# Nanobody substitutions against a transposase family protein

The starting design is a 116-residue nanobody (VHH) modelled against a transposase family protein, whose sequence here may represent a single domain. Nothing is measured in a lab: every structure is computed, and every effect is judged from the predicted interface.

Target sequence: MINNVERIKKLKEENYQKIFGIKKNTFDKMLKLLNESYRIEHLRGGHPPKLSVLDRLVIMLSYYRDYRTMENIAFEYGVAKSTICECVKWVENILIKSEEFSLPKKGNLSGTLR

Starting nanobody: QVQLVESGGGLVQPGGRLRLSCAASGFTDPRYNLQWYRQSPGTERELVAAINLRRDKTDYGDSVKGRFTISRDNAKTTVYLEMNSLKPEDTATYYCSATEGLRFYWGRGTQVTVSS

In silico complex, binder last:
């Protein structure tokens, strides 16, 4: 099971730009917006989702920052590819509708990253 | 620093076989996945195969299932791709990659050309 709470807890602020392509303050603002949107959609609570709001944000940023396929991300998280696709669309729609953020461009097609 | 070094690419006839290797080093977290991607000119890169640390889960792209086999040697920190029954459609640059926590690493790639 991926533990993005633990991963984020260990991530130093100076490394957010390298890992996600955004500063920590921007990441925190995105996460706050996504959490509020999720809360409104699920006012009665219910079963915990397979992918937390934090998971979804990390997935969307990784998909845009890294030259990864949705298949590979799905393999990592143990979910269907369609779940990753829906996750990315959900995050994109909320961030775009807010008009507070510019989404990063998809990674370089040259195919070599470090 | 993490380094990924691919080898084993080349020119091969249709129906032939190749074995790719990727030597990986420099990880600080022992929990890492290894995978192969490929990309042909004018197309998006695609996942070819992936294997987890315990080697009990693998995944393959639909177009290579039954023909390609991924394996890893954890003692050598090396991932392999055995490619059989090669087709002209398999012509691509093949990239080794690794996932270590929130970090994703790419090798520089090795060319595989399947042609008569």
């Amino acid at each position: 099971m991926i533990n993005n709470v633990e991963r984020i807890k260990k991530l130093k602020e100076e490394n957010y730009q390298k890992i996600f392509g955004i500063k920590k303050n921007t990441f925190d603002k995105m996460l706050k917006l996504l959490n509020e949107s999720y809360r409104i959609e699920h006012l009665r609570g219910g079963h915990p989702p397979k992918l937390s709001v934090l998971d979804r944000l990390v997935i969307m940023l990784s998909y845009y920052r890294d030259y990864r396929t949705m298949e590979n991300i799905a393999f990592e998280y143990g979910v269907a590819k369609s779940t990753i696709c829906e996750c990315v669309k959900w995050v994109e729609n909320i961030l775009i509708k807010s008009e507070e953020f510019s989404l990063p461009k998809k990674g370089n097609l040259s195919g070599t990253l470090r | 620093q993490v380094q990924l070094v691919e080898s084993g690419g080349g020119l091969v006839q249709p129906g032939g076989r190749l074995r790719l290797s990727c030597a990986a080093s420099g990880f600080t977290d022992p929990r890492y996945n290894l995978q192969w991607y490929r990309q042909s000119p004018g197309t998006e890169r695609e996942l070819v195969a992936a294997i987890n640390l315990r080697r009990d889960k693998t995944d393959y792209g639909d177009s290579v299932k039954g023909r390609f086999t991924i394996s890893r040697d954890n003692a050598k920190t090396t991932v392999y791709l055995e490619m059989n029954s090669l087709k002209p459609e398999d012509t691509a640059t093949y990239y080794c990659s690794a996932t270590e926590g929130l970090r994703f690493y790419w090798g520089r790639g090795t060319q595989v050309t399947v042609s008569s």

Residues are numbered sequentially along each chain, not by an antibody scheme. The nanobody's CDR2 gathers around the target's helical Phe75, using Ala50, Asn52, Lys57 and Asp59. Its Gln35 and framework Tyr37 and Leu47 meet nearby target Asn72, and Tyr37 hydrogen bonds to both that residue and the backbone of Thr69.

In CDR3, Leu102 rests on target Arg7 and Phe20, Arg103 on Ile19, and Phe104 on Asp66 and Arg68. Framework Trp106 lies against target Tyr67, while Arg31 in CDR1 sits near the similarly charged target Lys10. Each mutant is made from the best design so far and compared with it, and every substitution is in the nanobody.

## Phe104→Ile

Phe104→Ile gives a poorer predicted binder. The CDR3 ring lies against target Asp66 and Arg68, and with isoleucine the complex can no longer be placed reliably. A flat aromatic face may suit the arginine better than a shorter, branched side chain. Phe104 stays.

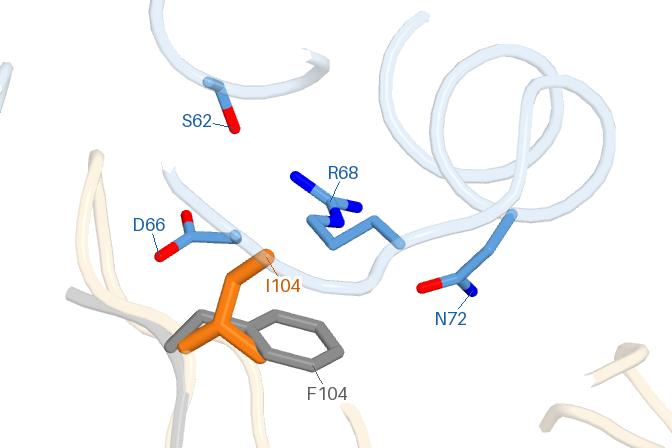
Phe104→Ile overlaid on the earlier pose near target Asp66 and Arg68, with the old side chain gray, the new one orange and target residues blue. Here and below, any dashes link polar atoms that lie close in one sampled model; the discussion ignores those that don't recur across predictions.

## Ile51→Val + Thr58→Ser + Gly101→Lys + Phe104→Ile

The predicted effect of these four substitutions is strongly negative, and the mutant has no dependable binding mode. Ile51 and Thr58 in CDR2 only graze target Phe75, as Gly101 in CDR3 does Arg7 and Glu76. The setback exceeds that of Phe104→Ile alone, so the other changes appear to add to it. A lysine near target Arg7 is one possible cause. None is kept.

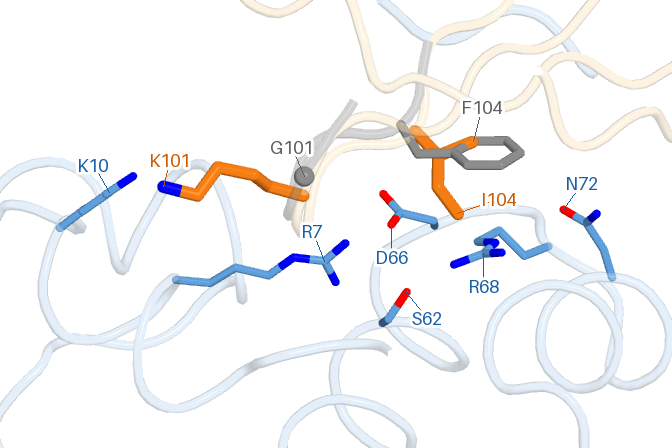
Gly101→Lys and Phe104→Ile laid onto the earlier pose, with target Arg7, Lys10, Asp66 and Arg68.

## Leu34→Met + Lys57→Arg + Leu102→Phe + Phe104→Leu

This mutant is a much poorer predicted binder and is set aside. Leu34 in CDR1 has no regular target contact, but Lys57 lies on target Phe75, and Leu102 and Phe104 supply much of the CDR3 packing. Exchanging leucine and phenylalanine preserves hydrophobicity while altering shape at both sites. That may matter, though the uncertain pose leaves the cause open.

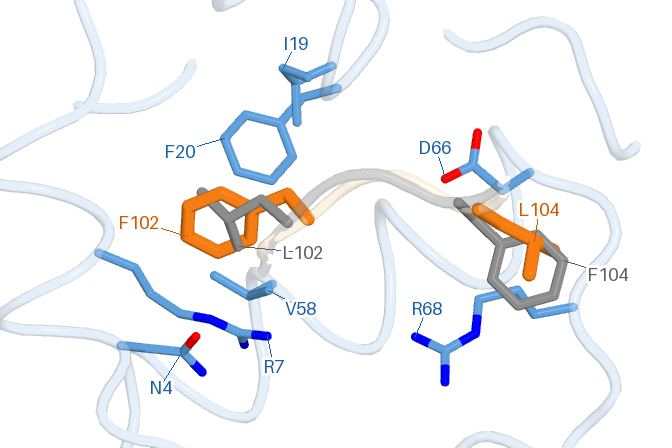
Leu102→Phe and Phe104→Leu among target Arg7, Ile19, Phe20, Asp66 and Arg68.

## Gly101→Asn + Tyr105→Ala

Gly101→Asn + Tyr105→Ala is predicted to be very harmful, leaving the nanobody's placement unresolved. Gly101 makes only glancing contact and Tyr105 nothing consistent, so the contacts offer little explanation. The glycine's backbone freedom or the tyrosine's bulk may help shape CDR3. Both original residues remain.

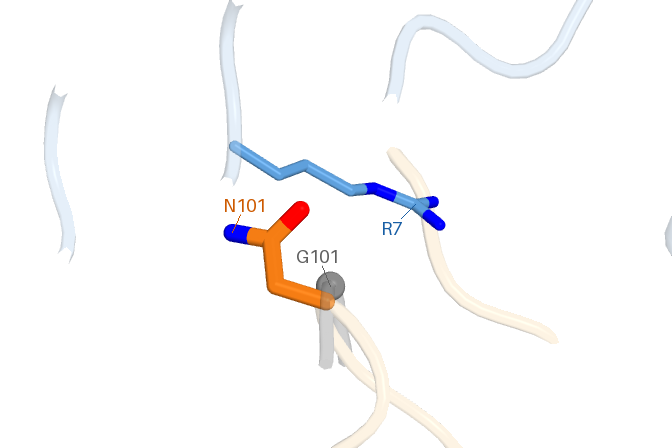
Gly101→Asn superimposed on the earlier pose beside target Arg7.

## Gln35→His + Arg103→Thr

For Gln35→His + Arg103→Thr, the predicted effect is strongly negative. Gln35 sits against target Asn72 and Arg103 against Ile19, whereas the mutant yields no trustworthy arrangement. Histidine is less flexible than glutamine, and threonine lacks the long aliphatic stem that arginine can lay on a hydrophobic residue. Either could be responsible, and the pair is dropped.

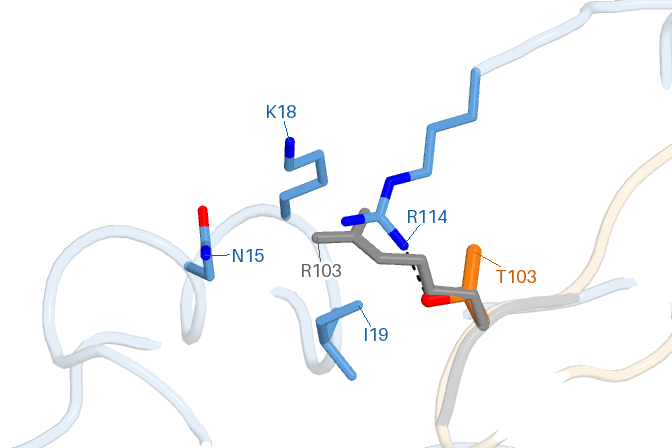
Arg103→Thr near target Asn15, Lys18 and Ile19.

## Leu102→Phe

On its own, Leu102→Phe is predicted to be harmful. Leucine fits against target Arg7 and Phe20, but with phenylalanine the pose becomes uncertain. The site seems to select for shape as well as hydrophobicity, and a larger, rigid ring may fit it badly. Leu102 is retained.

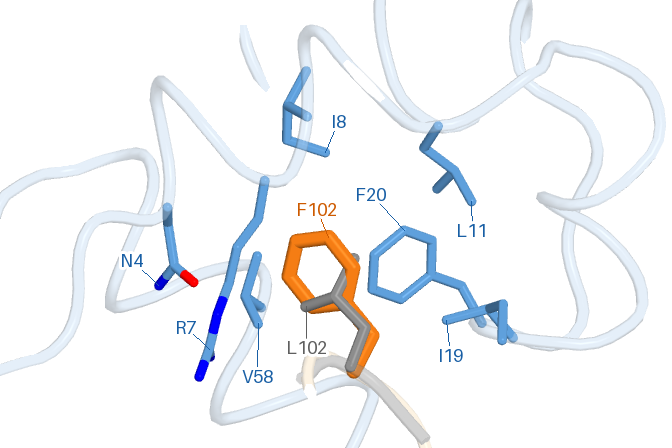
Leu102→Phe surrounded by target Arg7, Ile19, Phe20 and Val58.

## Asn52→Ile

Asn52→Ile makes a far poorer predicted binder. The CDR2 asparagine lies on target Phe75, which might seem to invite a hydrophobic replacement, yet the mutant finds no convincing pose. Isoleucine's branching may crowd the site, or the amide may support the loop's own structure. Asn52 stays.

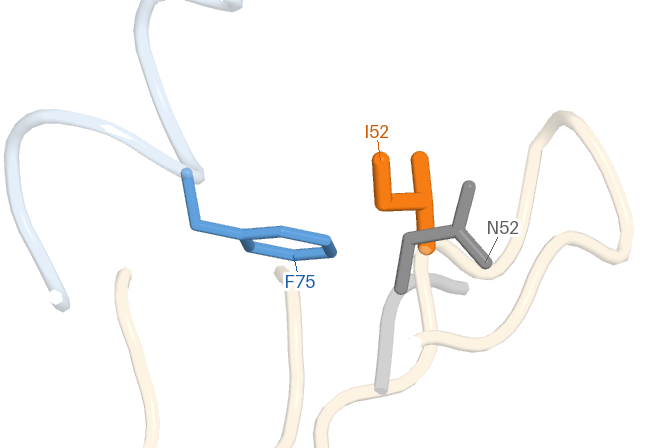
Asn52→Ile next to target Phe75.

## Thr58→Ala

Thr58→Ala is predicted to be very harmful and is not carried forward. The threonine only brushes target Phe75, which does not explain why the mutant's placement becomes unreliable. Threonine favors β-strands, so it may steady the segment that presents the neighboring Lys57 and Asp59 to the target.

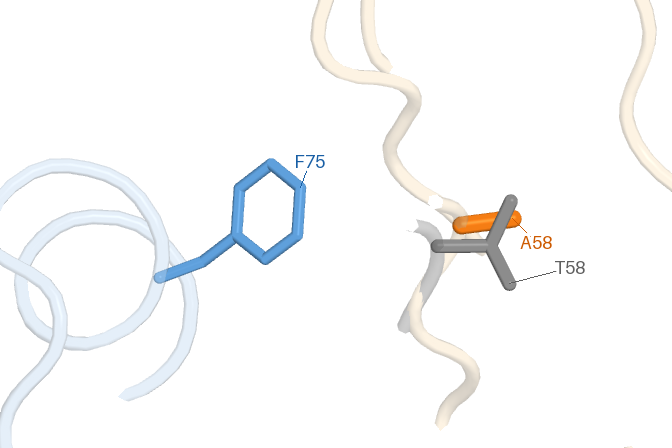
Thr58→Ala overlaid on the earlier pose near target Phe75.

## Asn33→Gln + Asp59→Leu

Asn33→Gln + Asp59→Leu gives a much better predicted binder. Where Asn33 in CDR1 only skims target Phe75 and Glu76, the longer glutamine packs against both. Leu59 keeps the aspartate's contact with Phe75 and adds Glu71. Elsewhere, Gln35 gains a hydrogen bond to target Asn72, and Tyr37 loses its packing with Arg68.

Leucine plausibly helps by covering the aromatic ring and removing a negative charge near Glu71, but the two substitutions cannot be credited separately. This becomes the best design so far.

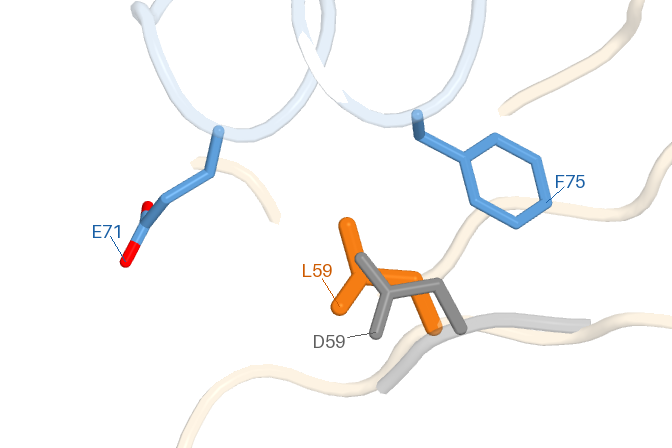
Asp59→Leu beside target Glu71 and Phe75.

## Thr58→Asn + Leu59→Ile + Leu102→Val + Phe104→Tyr

The predicted effect of this set is sharply negative, with no well-defined complex. Ile59 alters the branching against target Glu71 and Phe75, Val102 shortens the reach toward Arg7 and Phe20, and Tyr104 adds a hydroxyl near Asp66 and Arg68. The sensitive Thr58 changes too. Each substitution looks modest, but their shares of the loss are unknown, and all are discarded.

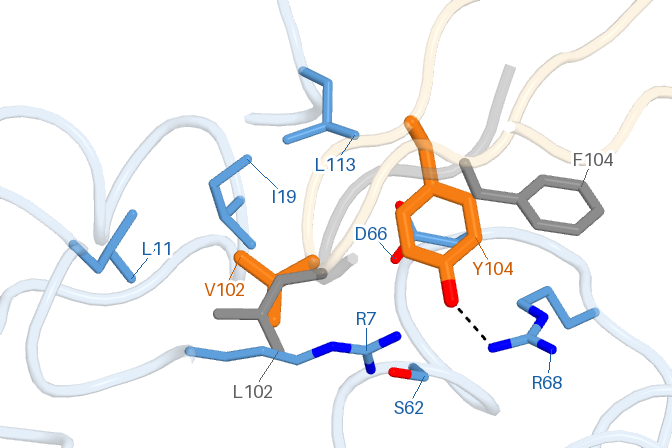
Leu102→Val and Phe104→Tyr with target Arg7, Ile19, Asp66 and Arg68.

## Gln33→Ser + Lys57→Arg + Leu59→Asp + Thr99→Leu

This combination is a far poorer predicted binder whose position on the target is unclear. It shortens Gln33 and returns an acid to position 59, probably undoing the improved packing around target Phe75. It also enlarges Lys57 on that ring and Thr99, a CDR3 residue just within reach of target Arg68 and Glu76. The best design so far is unchanged.

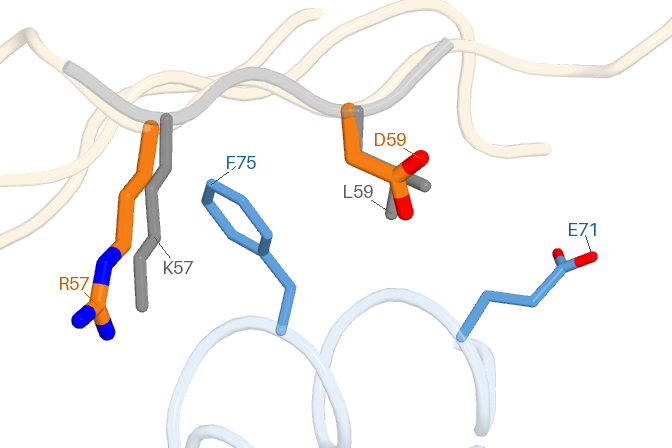
Leu59→Asp and Lys57→Arg laid onto the earlier pose by target Glu71 and Phe75.

## Tyr32→Asp

Tyr32→Asp is predicted to be helpful. The CDR1 tyrosine has no lasting target contact, whereas aspartate forms a salt bridge with target Arg7, the likeliest source of the gain. Gln33 also picks up hydrogen bonds to the backbones of target Asn72 and Glu76. Against that, Gln35 loses its packing on Asn72, and the nanobody's Arg54 comes near the positive charge of Arg7. Asp32 is carried forward.

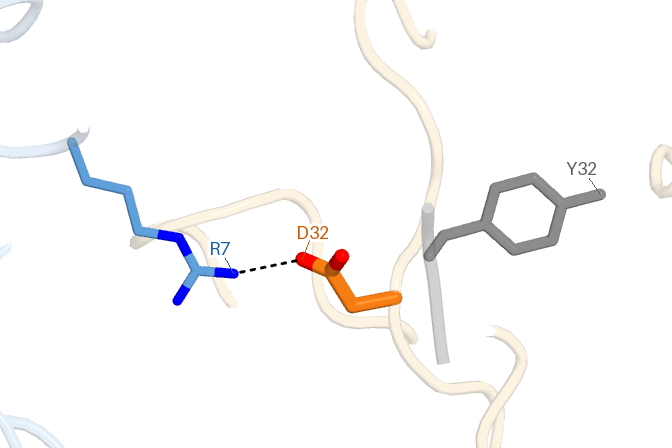
Tyr32→Asp facing target Arg7.

## Asp29→Ser + Leu34→Phe + Lys57→Glu + Thr99→Val

Together these four substitutions have a positive predicted effect. Valine, similar in shape to threonine but nonpolar, turns a marginal contact at position 99 into packing against target Glu76. Glu57 lies on Phe75 as lysine does, suggesting that this contact needs no positive charge. Positions 29 and 34 have no regular target contact before or after.

The nanobody's Arg55 gains a hydrogen bond to the Glu76 backbone and Gln35 packs on Asn72 again, although Asp32 now sits near Glu76's negative charge. No single substitution can claim the gain, and all four join the best design so far.

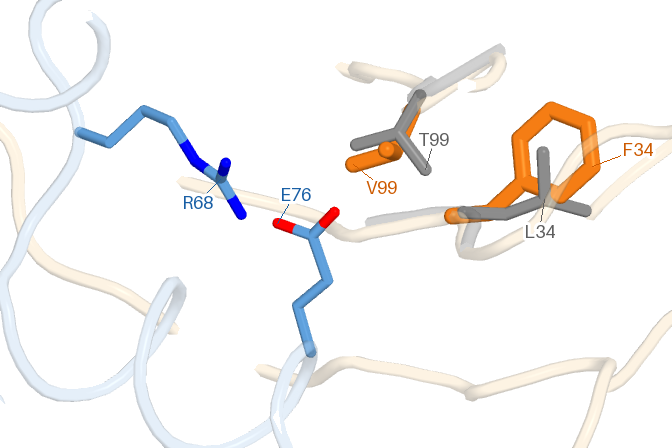
Thr99→Val and Leu34→Phe, shown with target Arg68 and Glu76.

## Gln33→Ser + Arg103→Gly

Gln33→Ser + Arg103→Gly is predicted to be harmful. Serine gives up the glutamine's packing on target Phe75 and Glu76 and its hydrogen bond to the Glu76 backbone, while Gly103 scarcely reaches Ile19. The hydrogen bonds from Gln35 to target Asn72 and from Arg55 to Glu76 also disappear. Leu102 trades target Ile19 for Ile8 and Leu11, apparently without making up the loss. Side-chain reach seems to matter at one or both positions, and both longer residues stay.

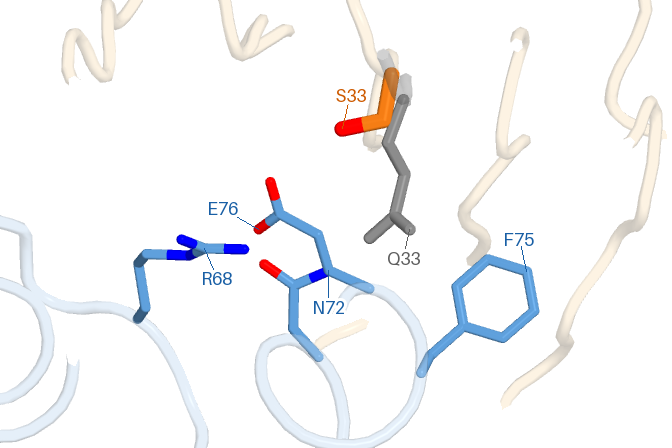
Gln33→Ser near target Asn72, Phe75 and Glu76.

## Asp32→Asn + Asn52→Leu + Thr58→Asn + Phe104→Ile

This mutant is a much poorer predicted binder, with no credible pose. Asn32 lacks the charge for the salt bridge to target Arg7, Leu52 replaces an amide against Phe75, and Ile104 removes the ring from Asp66 and Arg68. Positions 52, 58 and 104 have each fared badly when changed alone, so the loss cannot be pinned on the salt bridge. Nothing is kept.

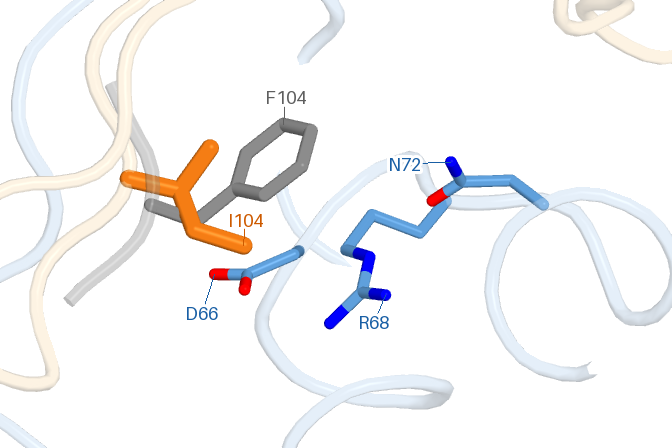
Phe104→Ile beside target Asp66, Arg68 and Asn72.

## Arg54→Val + Glu57→Met

Arg54→Val + Glu57→Met is predicted to be roughly neutral. Val54 in CDR2 no longer engages the target, shedding both a hydrogen bond to the Glu76 backbone and an unfavorable approach to Arg7. Met57 still lies on target Phe75. Arg55's hydrogen bond and Val99's packing with Glu76 are lost, but so is the closeness of Asp32 to that acid. Lost contacts and relieved repulsion may cancel, and the best design so far stands.

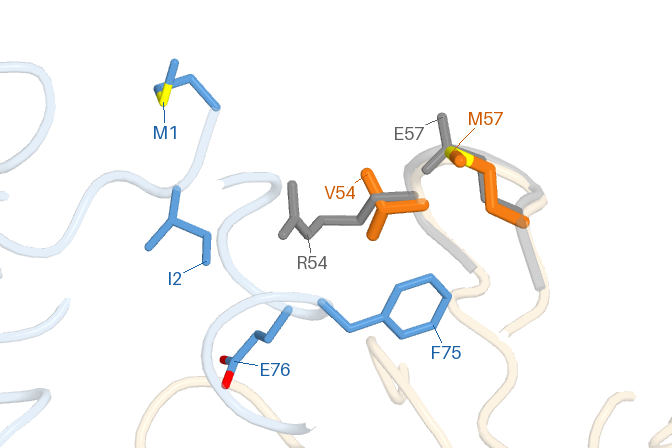
Arg54→Val and Glu57→Met with target Met1, Ile2, Phe75 and Glu76.

## Arg55→Asn + Gly101→Ser

The predicted effect of Arg55→Asn + Gly101→Ser is negative. Arginine hydrogen bonds to the backbones of target Phe75 and Glu76, which the shorter asparagine does not reach. Ser101, like glycine, only grazes Arg7 and Glu76. Gln33's hydrogen bond and Val99's packing with Glu76 also go, while Leu102 gains target Ile8 and Asp32 is no longer near Glu76. A looser hold on this end of the helix is a plausible cause, though an effect of serine on CDR3 cannot be excluded. Neither substitution is kept.

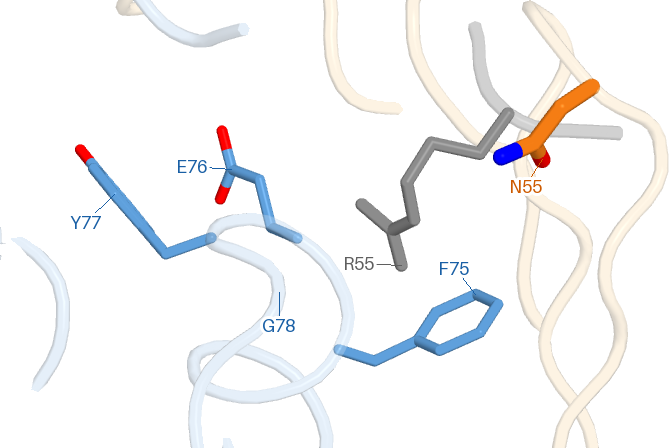
Arg55→Asn beside target Phe75, Glu76, Tyr77 and Gly78.

## The final design

The best design overall carries Asp29→Ser + Tyr32→Asp + Asn33→Gln + Leu34→Phe + Lys57→Glu + Asp59→Leu + Thr99→Val. It is a far better predicted binder than the start, and its interface is modelled with confidence.

Final nanobody: QVQLVESGGGLVQPGGRLRLSCAASGFTSPRDQFQWYRQSPGTERELVAAINLRRDETLYGDSVKGRFTISRDNAKTTVYLEMNSLKPEDTATYYCSAVEGLRFYWGRGTQVTVSS

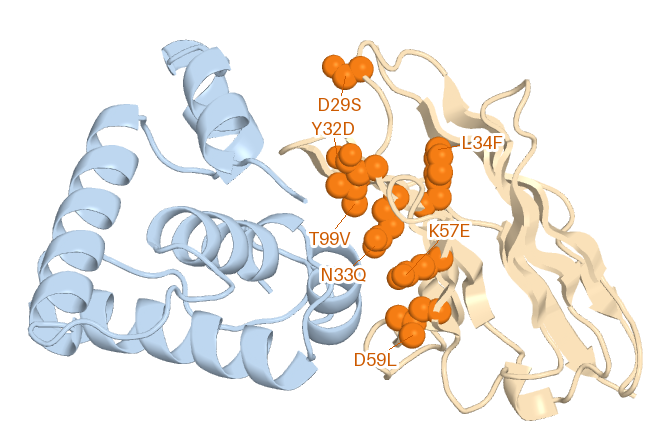
The whole final complex, with the target pale blue, the nanobody pale orange and side chains that differ from the start as orange spheres.

## What the predictions favor against this target

The predictions favor close coverage of the target helix bearing Glu71, Asn72, Phe75 and Glu76. The largest gain comes with a long amide at nanobody position 33 together with leucine at 59. Ala50 and Asn52 help enclose Phe75, and position 57 contacts it as lysine, glutamate or methionine. Gln35 and Tyr37 hydrogen bond to Asn72, with Leu47 packed alongside. At Glu76, the favored design offers nonpolar Val99 and the long reach of Arg55 to the backbone, while Arg54 appears replaceable.

Target Arg7 favors an acidic partner at position 32. In CDR3, the predictions prefer leucine at 102 against target Arg7, Ile19, Phe20 and Val58, and phenylalanine at 104 against Asp66 and Arg68. Arg103 on target Ile19 and Trp106 on Tyr67 complete that side of the interface.

The clearest changes to avoid are those predicted to harm on their own: isoleucine at 52 or 104, phenylalanine at 102 and alanine at 58. Shortening residues 33, 55 or 103, or replacing Gly101, also accompanies losses, though only in combinations. Added hydrophobicity does not guarantee a better predicted fit, and even a residue with little target contact, such as Thr58, can be worth preserving.